# Nanobody substitutions against a Clostridium PadR-like regulator

The target is a PadR-like family transcriptional regulator from Clostridium.

Target sequence: MSIKDFIPMSETAYYILLSLTEERHGYAVMQYVSKLTNERINLGPGTLYGTLSKLEKTDLVMITKQENKRKYYKITEQGEEVLEAEIQRIEELYTNGREVFSNGRK

Starting nanobody, numbered sequentially along the chain: QVQLVETGGGLVQAGGSLRLSCAASGNISSILSMGWFRQAPGKQRELVAAIGRLGATRYADSVKGRFTISRDNTKGSVYLQMNSLKPEDTAVYYCAARVRITYPDYEQYWGRGTQVTVSS

All structures here are computer models, and every binding outcome is a prediction drawn from them rather than a measurement.

## 1. Ala56 to Ile

When Ala56 to Ile is introduced into CDR2 of the starting nanobody, our first parent, predicted binding declines. Alanine rests against the target's Ile75, Thr76 and Glu80, and its backbone hydrogen-bonds to Glu80. The mutant has no reliable docked position, suggesting that a branched side chain crowds this close approach. Alanine stays.

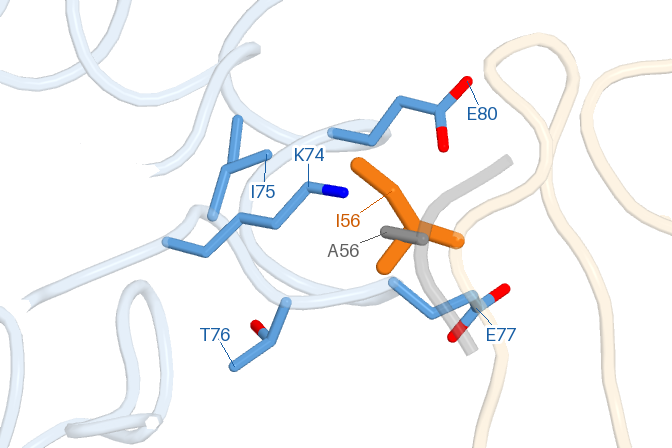
Ala56 to Ile near target Ile75, Thr76 and Glu80, with the old side chain gray, the new one orange and target residues blue. Only one of the repeated predictions is pictured each time, with dashes for its possible hydrogen bonds; a bond that most other predictions lack is treated as absent in the text.

## 2. Leu54 to Arg

Leu54 to Arg in CDR2, compared with the parent, is predicted to reduce affinity. Leucine lies against target Thr21 and Glu80, with a backbone hydrogen bond to the latter. The arginine mutant cannot be placed with confidence. Despite the nearby acid, this spot may prefer nonpolar packing to a charge, and the parent stands.

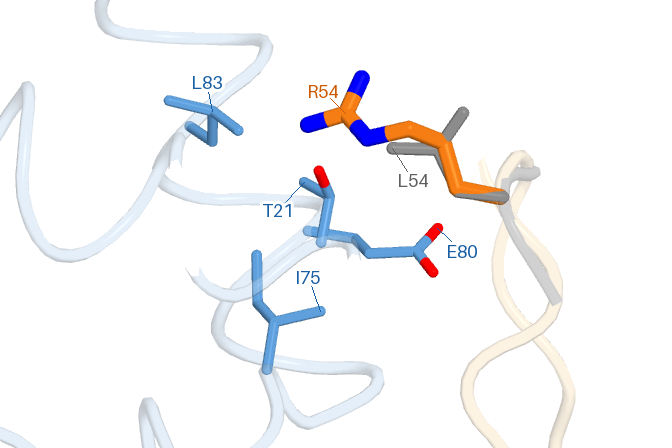
Leu54 to Arg, laid onto the parent's pose, beside target Thr21 and Glu80.

## 3. Arg53 to Lys, Arg98 to Phe, Tyr103 to Trp

This triple mutant is expected to lose affinity. In the parent, Arg53 of CDR2 and Arg98 of CDR3 form salt bridges with target Glu84 and Glu81 respectively, while Tyr103 of CDR3 covers target Ile7, Ala85, Gln88 and Arg89. Phenylalanine cannot make a salt bridge, but the mutant's docking is uncertain and no single substitution can be blamed. None is kept.

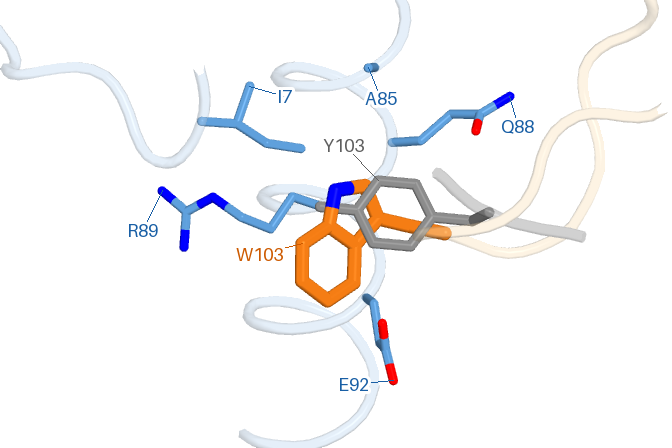
Tyr103 to Trp near target Ile7, Ala85, Gln88 and Arg89.

## 4. Tyr103 to Arg

When Tyr103 to Arg enters the parent, modeled binding weakens. The ring's contacts with target Ile7, Ala85, Gln88 and Arg89 give way to no dependable binding arrangement. A positive charge beside the target's own Arg89 is a plausible cause. Tyrosine remains.

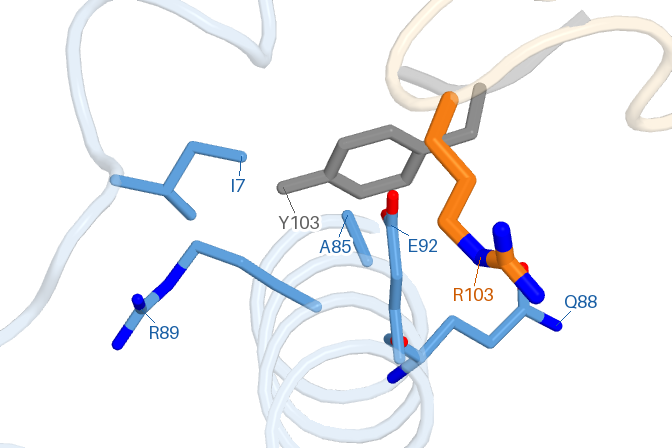
Tyr103 to Arg among target Ile7, Ala85, Gln88 and Arg89.

## 5. Leu54 to Phe

Leu54 to Phe, compared with the parent, is predicted to enhance affinity. Phenylalanine keeps leucine's contacts with target Thr21 and Glu80 and adds a backbone hydrogen bond to target Lys74. The broad nonpolar ring probably seats the loop better.

That apparently outweighs losses elsewhere: binder Ser33, Ala50 and Ala56 give up contacts with target Glu81, Glu77 and Glu80 respectively. This mutant becomes the parent.

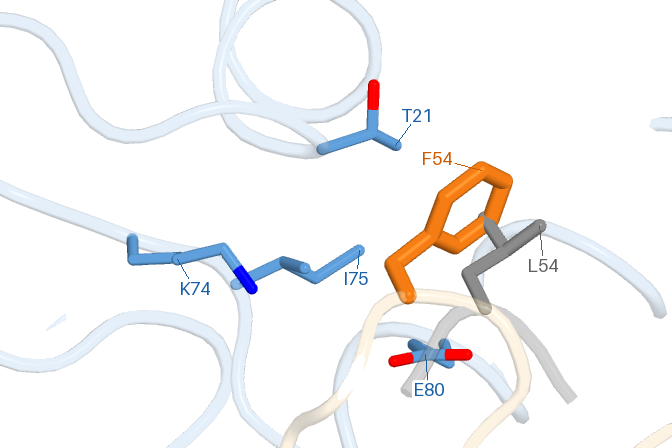
Leu54 to Phe beside target Thr21, Lys74 and Glu80.

## 6. Ala56 to Ile

On the Phe54 background, the Ala56 to Ile mutant is expected to lose much of its affinity. Alanine now sits against target Thr76 and Glu77, yet isoleucine again leaves the complex without a credible pose. Seeing this in both backgrounds strengthens the inference that space is tight, and alanine is retained.

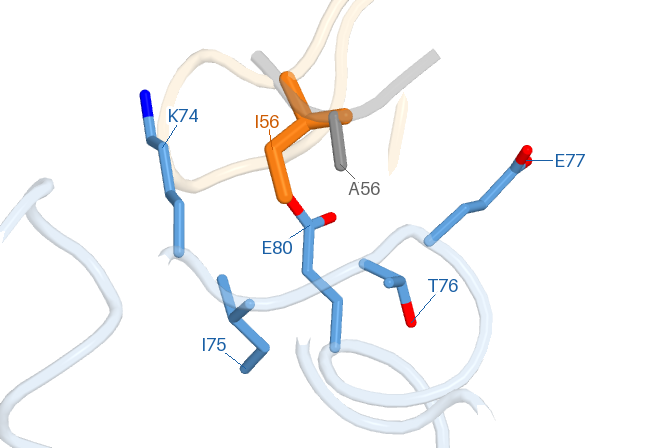
Ala56 to Ile near target Thr76, Glu77 and Glu80.

## 7. Tyr103 to Asn

When Tyr103 to Asn is introduced into the parent, predicted binding holds steady. Asparagine loses the contacts with target Ile7 and Arg89 but stays against Ala85 and Gln88, trading a hydrogen bond to Gln88 for one to Ala85's backbone. Binder Ser33 and Pro104 also pick up target Glu77 and Ile3 respectively.

The ring therefore seems dispensable when a neutral polar group can compensate. With no clear gain, the parent is unchanged.

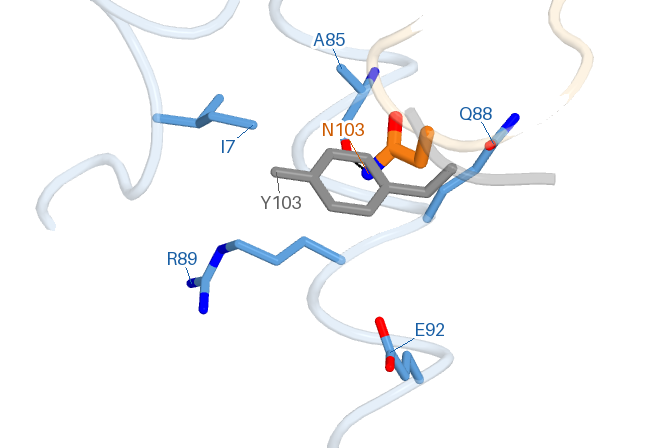
Tyr103 to Asn near target Ala85 and Gln88.

## 8. Tyr106 to Phe

Tyr106 to Phe in CDR3, compared with the parent, is predicted to raise affinity. Tyrosine makes no lasting target contact in this parent, whereas phenylalanine nestles against target Ile3, Glu81 and Glu84. Without a hydroxyl that needs water or a bonding partner, the ring is probably easier to bury against the isoleucine and the glutamates' carbon stems. Phe106 joins Phe54 in the new parent.

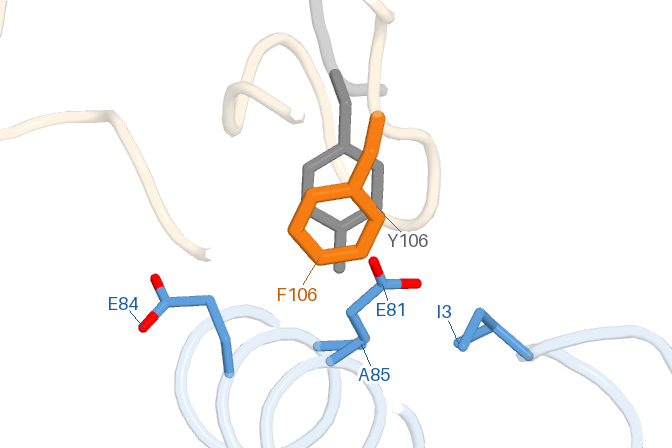
Tyr106 to Phe beside target Ile3, Glu81 and Glu84.

## 9. Gly52 to Ala, Arg100 to Phe, Thr102 to Ser

This mutant is expected to keep roughly the parent's affinity. In CDR2, Gly52 only grazes target Glu80, while alanine meets both Glu77 and Glu80. In CDR3, Phe100 preserves arginine's packing against target Glu84 and Gln88 without the Glu84 salt bridge, and Ser102 drops threonine's faint contact with Gln88.

Binder Tyr103 and Phe106 also shed some packing. Gains and losses may cancel, and the set is not adopted.

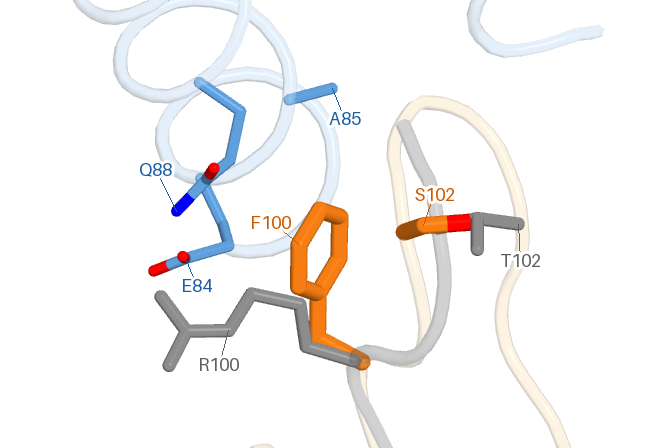
Arg100 to Phe and Thr102 to Ser near target Glu84, Ala85 and Gln88.

## 10. Asp105 to Phe

When Asp105 to Phe is made in the parent's CDR3, computed binding declines. Aspartate has no stable target partner here, and phenylalanine merely brushes target Gln88. Binder Ala56 gains contact with target Glu77, but Phe106 loses Glu84. In this setting the added ring seems to find little surface to bury against, so the parent stays.

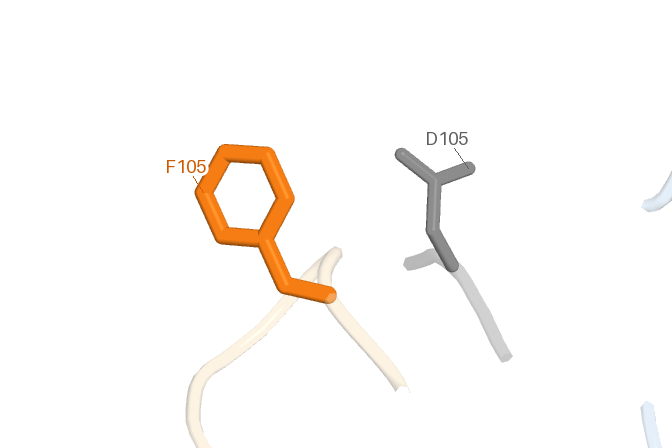
Asp105 to Phe, with no target residue near enough to draw.

## 11. Gly52 to Leu

Gly52 to Leu, compared with the parent, is predicted to reduce affinity sharply. Glycine's light touch on target Glu80 is replaced by no convincing docking at all. Alanine was accommodated within mutant 9, so there may be room for a methyl group but little more. Glycine is kept.

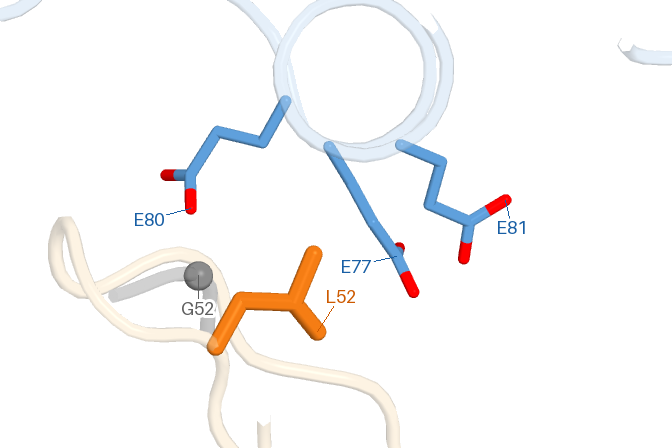
Gly52 to Leu facing target Glu77, Glu80 and Glu81.

## 12. Leu32 to Phe, Phe54 to Tyr, Tyr103 to Asp

This combination is expected to lose a great deal of affinity. The parent's Leu32, in CDR1, leans on target Glu81 and Glu84, Phe54 on Thr21 and Glu80, and Tyr103 on the patch around Ala85. The mutant adds bulk, a hydroxyl and a negative charge at these respective sites. With no trustworthy pose, their effects cannot be separated, and all are dropped.

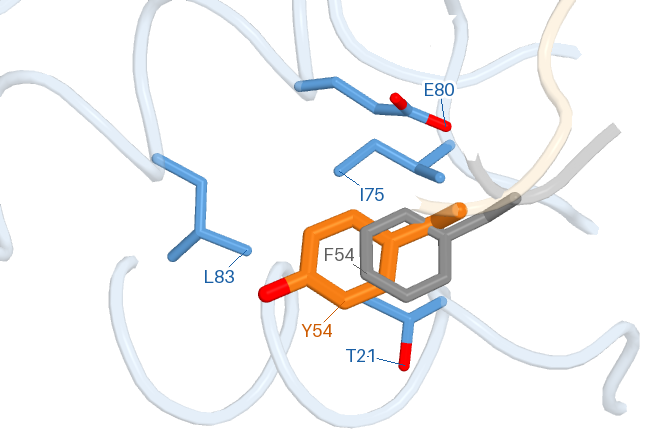
Phe54 to Tyr near target Thr21, Ile75 and Glu80.

## 13. Arg53 to Ser, Arg98 to Pro, Arg100 to Leu

When these substitutions are introduced together, predicted binding falls. The nanobody docks differently: Ser53 hydrogen-bonds to target Glu84, whereas arginine's backbone bonded to Glu80. Pro98 meets target Gln88 and Leu100 meets Glu81, replacing salt bridges to Glu81 and Glu84 respectively. Removing so much positive charge opposite an acidic helix plausibly hurts, though proline could also reshape CDR3. The arginines stay.

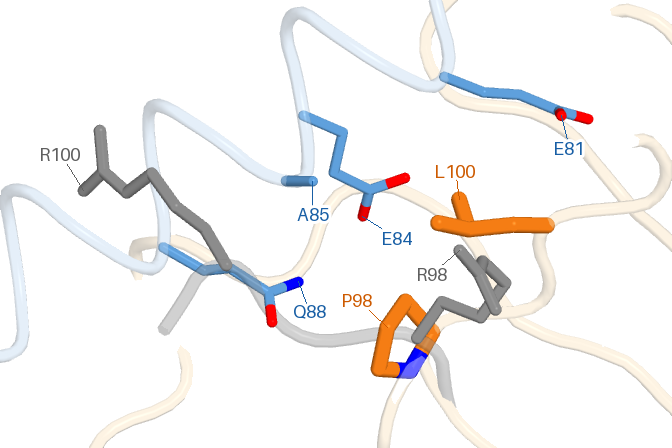
Arg100 to Leu and Arg98 to Pro near target Glu81, Glu84 and Gln88, with the parent laid onto the new pose.

## 14. Arg58 to His, Arg100 to Gly, Phe106 to Leu

This set, compared with the parent, is predicted to lower affinity. Salt bridges from binder Arg58 to target Glu77 and from Arg100 to Glu84 disappear, along with Phe106's packing around target Ile3. The nanobody relocates, with His58 at target Thr64, Leu106 at target Ser53 and Gly100 lacking a regular partner. Losing several anchors at once may explain the move, and the parent is retained.

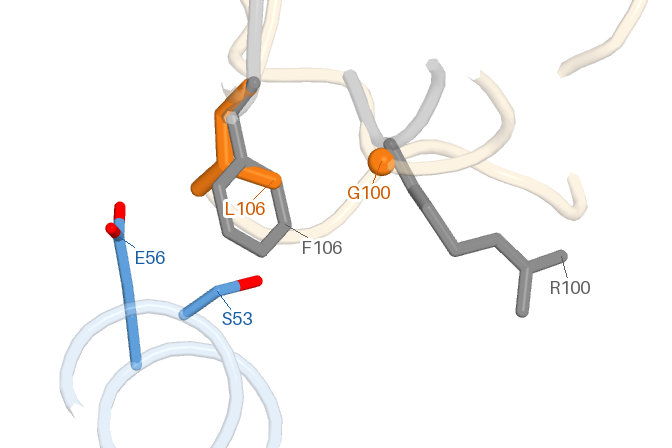
Phe106 to Leu and Arg100 to Gly near target Ser53 and Glu56, with the parent laid onto the new pose.

## 15. Phe54 to Arg

The Phe54 to Arg mutant is expected to suffer a large loss of affinity. Phenylalanine packs against target Thr21 and Glu80 while its backbone bonds to Lys74 and Glu80. Arginine, as in mutant 2, yields no reliable complex, probably because its charge is poorly suited to the neighboring target leucines and Ile75. Phenylalanine stays.

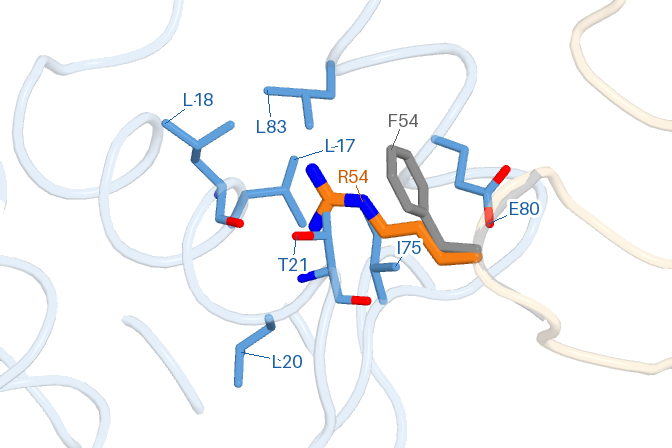
Phe54 to Arg, laid onto the parent's pose, near target Leu17, Leu20, Thr21, Ile75, Glu80 and Leu83.

## 16. Arg58 to Tyr

When Arg58 to Tyr is introduced into CDR2, modeled binding drops steeply. Arginine forms a salt bridge with target Glu77 that neutral tyrosine cannot reproduce, and the mutant's placement is uncertain. Made alone, this substitution points to the charge pair as an important anchor. Arginine is kept.

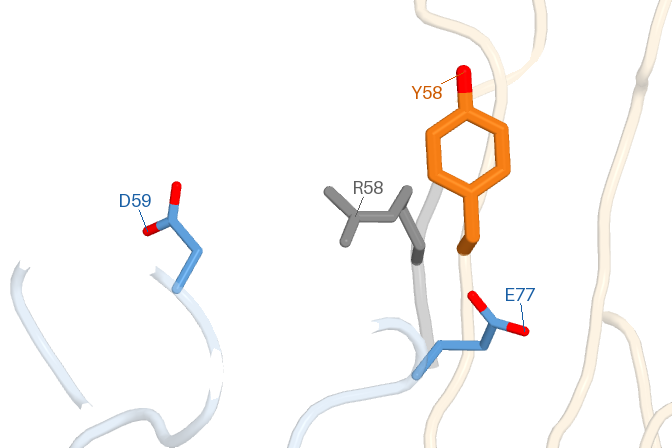
Arg58 to Tyr near target Asp59 and Glu77.

## 17. Phe54 to Tyr

Phe54 to Tyr, compared with the parent, is predicted to reduce affinity. Only a hydroxyl is added to the ring lying against target Thr21 and Glu80, yet confidence in the docking is lost. The site seems to want a nonpolar tip, as leucine and phenylalanine provide. This may also account for part of mutant 12's decline. The parent stands.

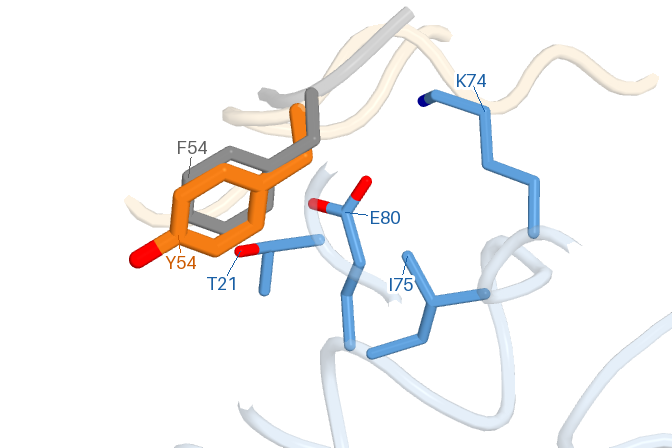
Phe54 to Tyr beside target Thr21, Lys74 and Glu80.

## 18. Leu32 to Asn, Asp105 to Phe, Glu107 to Tyr

This triple mutant is expected to gain substantial affinity. Where Leu32 simply packed against target Glu81 and Glu84, asparagine both touches and hydrogen-bonds to Glu84. Phe105 lies against target Ile3 and Glu81, where aspartate had no partner. Neither residue at CDR3 position 107 holds a contact.

The pose shifts, bringing binder Ala56 against target Glu77 and Glu80, with a backbone hydrogen bond to Glu80. Binder Arg98 loses its salt bridge to Glu81, and Arg100 its packing on Glu84.

Removing two acids may ease repulsion from this acidic surface. However, Phe105 alone was unfavorable in mutant 10, so the credit belongs to the combination, and all three substitutions are carried forward.

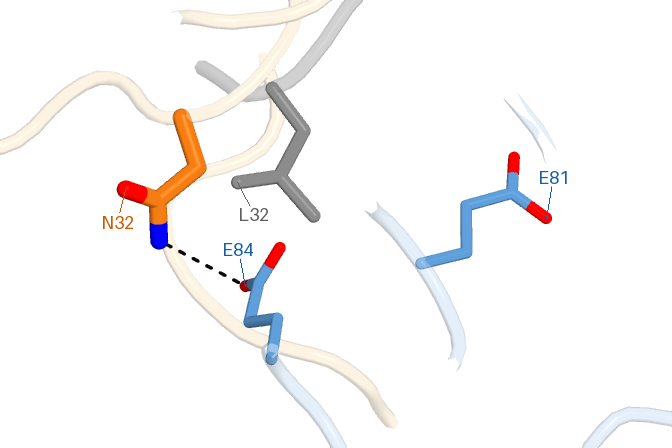
Leu32 to Asn beside target Glu81 and Glu84.

## What the predictions favor

Mutant 18 is the best design overall, with a confidently modeled interface and far stronger predicted binding than the starting nanobody. It carries Asn32, Phe54, Phe105, Phe106 and Tyr107.

Final sequence: QVQLVETGGGLVQAGGSLRLSCAASGNISSINSMGWFRQAPGKQRELVAAIGRFGATRYADSVKGRFTISRDNTKGSVYLQMNSLKPEDTAVYYCAARVRITYPFFYQYWGRGTQVTVSS

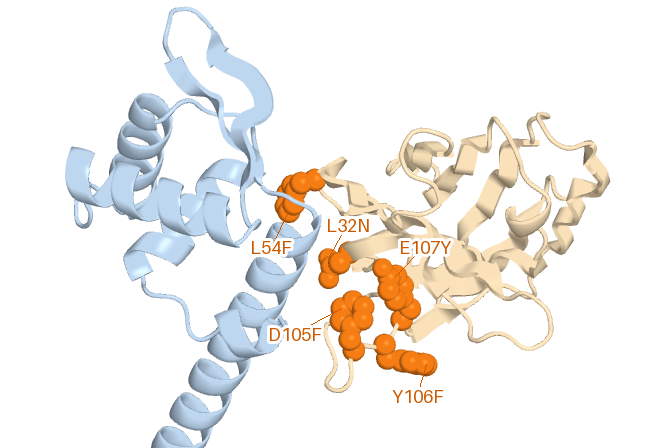
The final complex, with the target pale blue, the binder pale orange and side chains that differ from the start as orange spheres.

The predictions favor a binder whose CDR2 hugs the target's acidic helix, with the backbone of residues 53 to 56 hydrogen-bonding to target Glu80. Binder position 54 needs a nonpolar side chain against target Thr21, with phenylalanine the best tried, while positions 52 and 56 should stay small.

The target's glutamates call for positive or hydrogen-bonding partners. In the final model, binder Arg58 pairs with Glu77 and Glu81, while Arg98 and Asn32 engage Glu84.

CDR3 supplies nonpolar cover around target Ile3 through Phe105 and Ile101, the latter also reaching along the helix from Glu81 to Gln88. Binder Tyr103 ends up against target Lys4, although asparagine served about as well in an earlier parent. Phe106 helped when introduced but is not among the final contacts.

The models argue against bulk at binder positions 52 and 56, arginine or tyrosine at 54, arginine at 103, giving up Arg58, and adding Phe105 without its accompanying substitutions.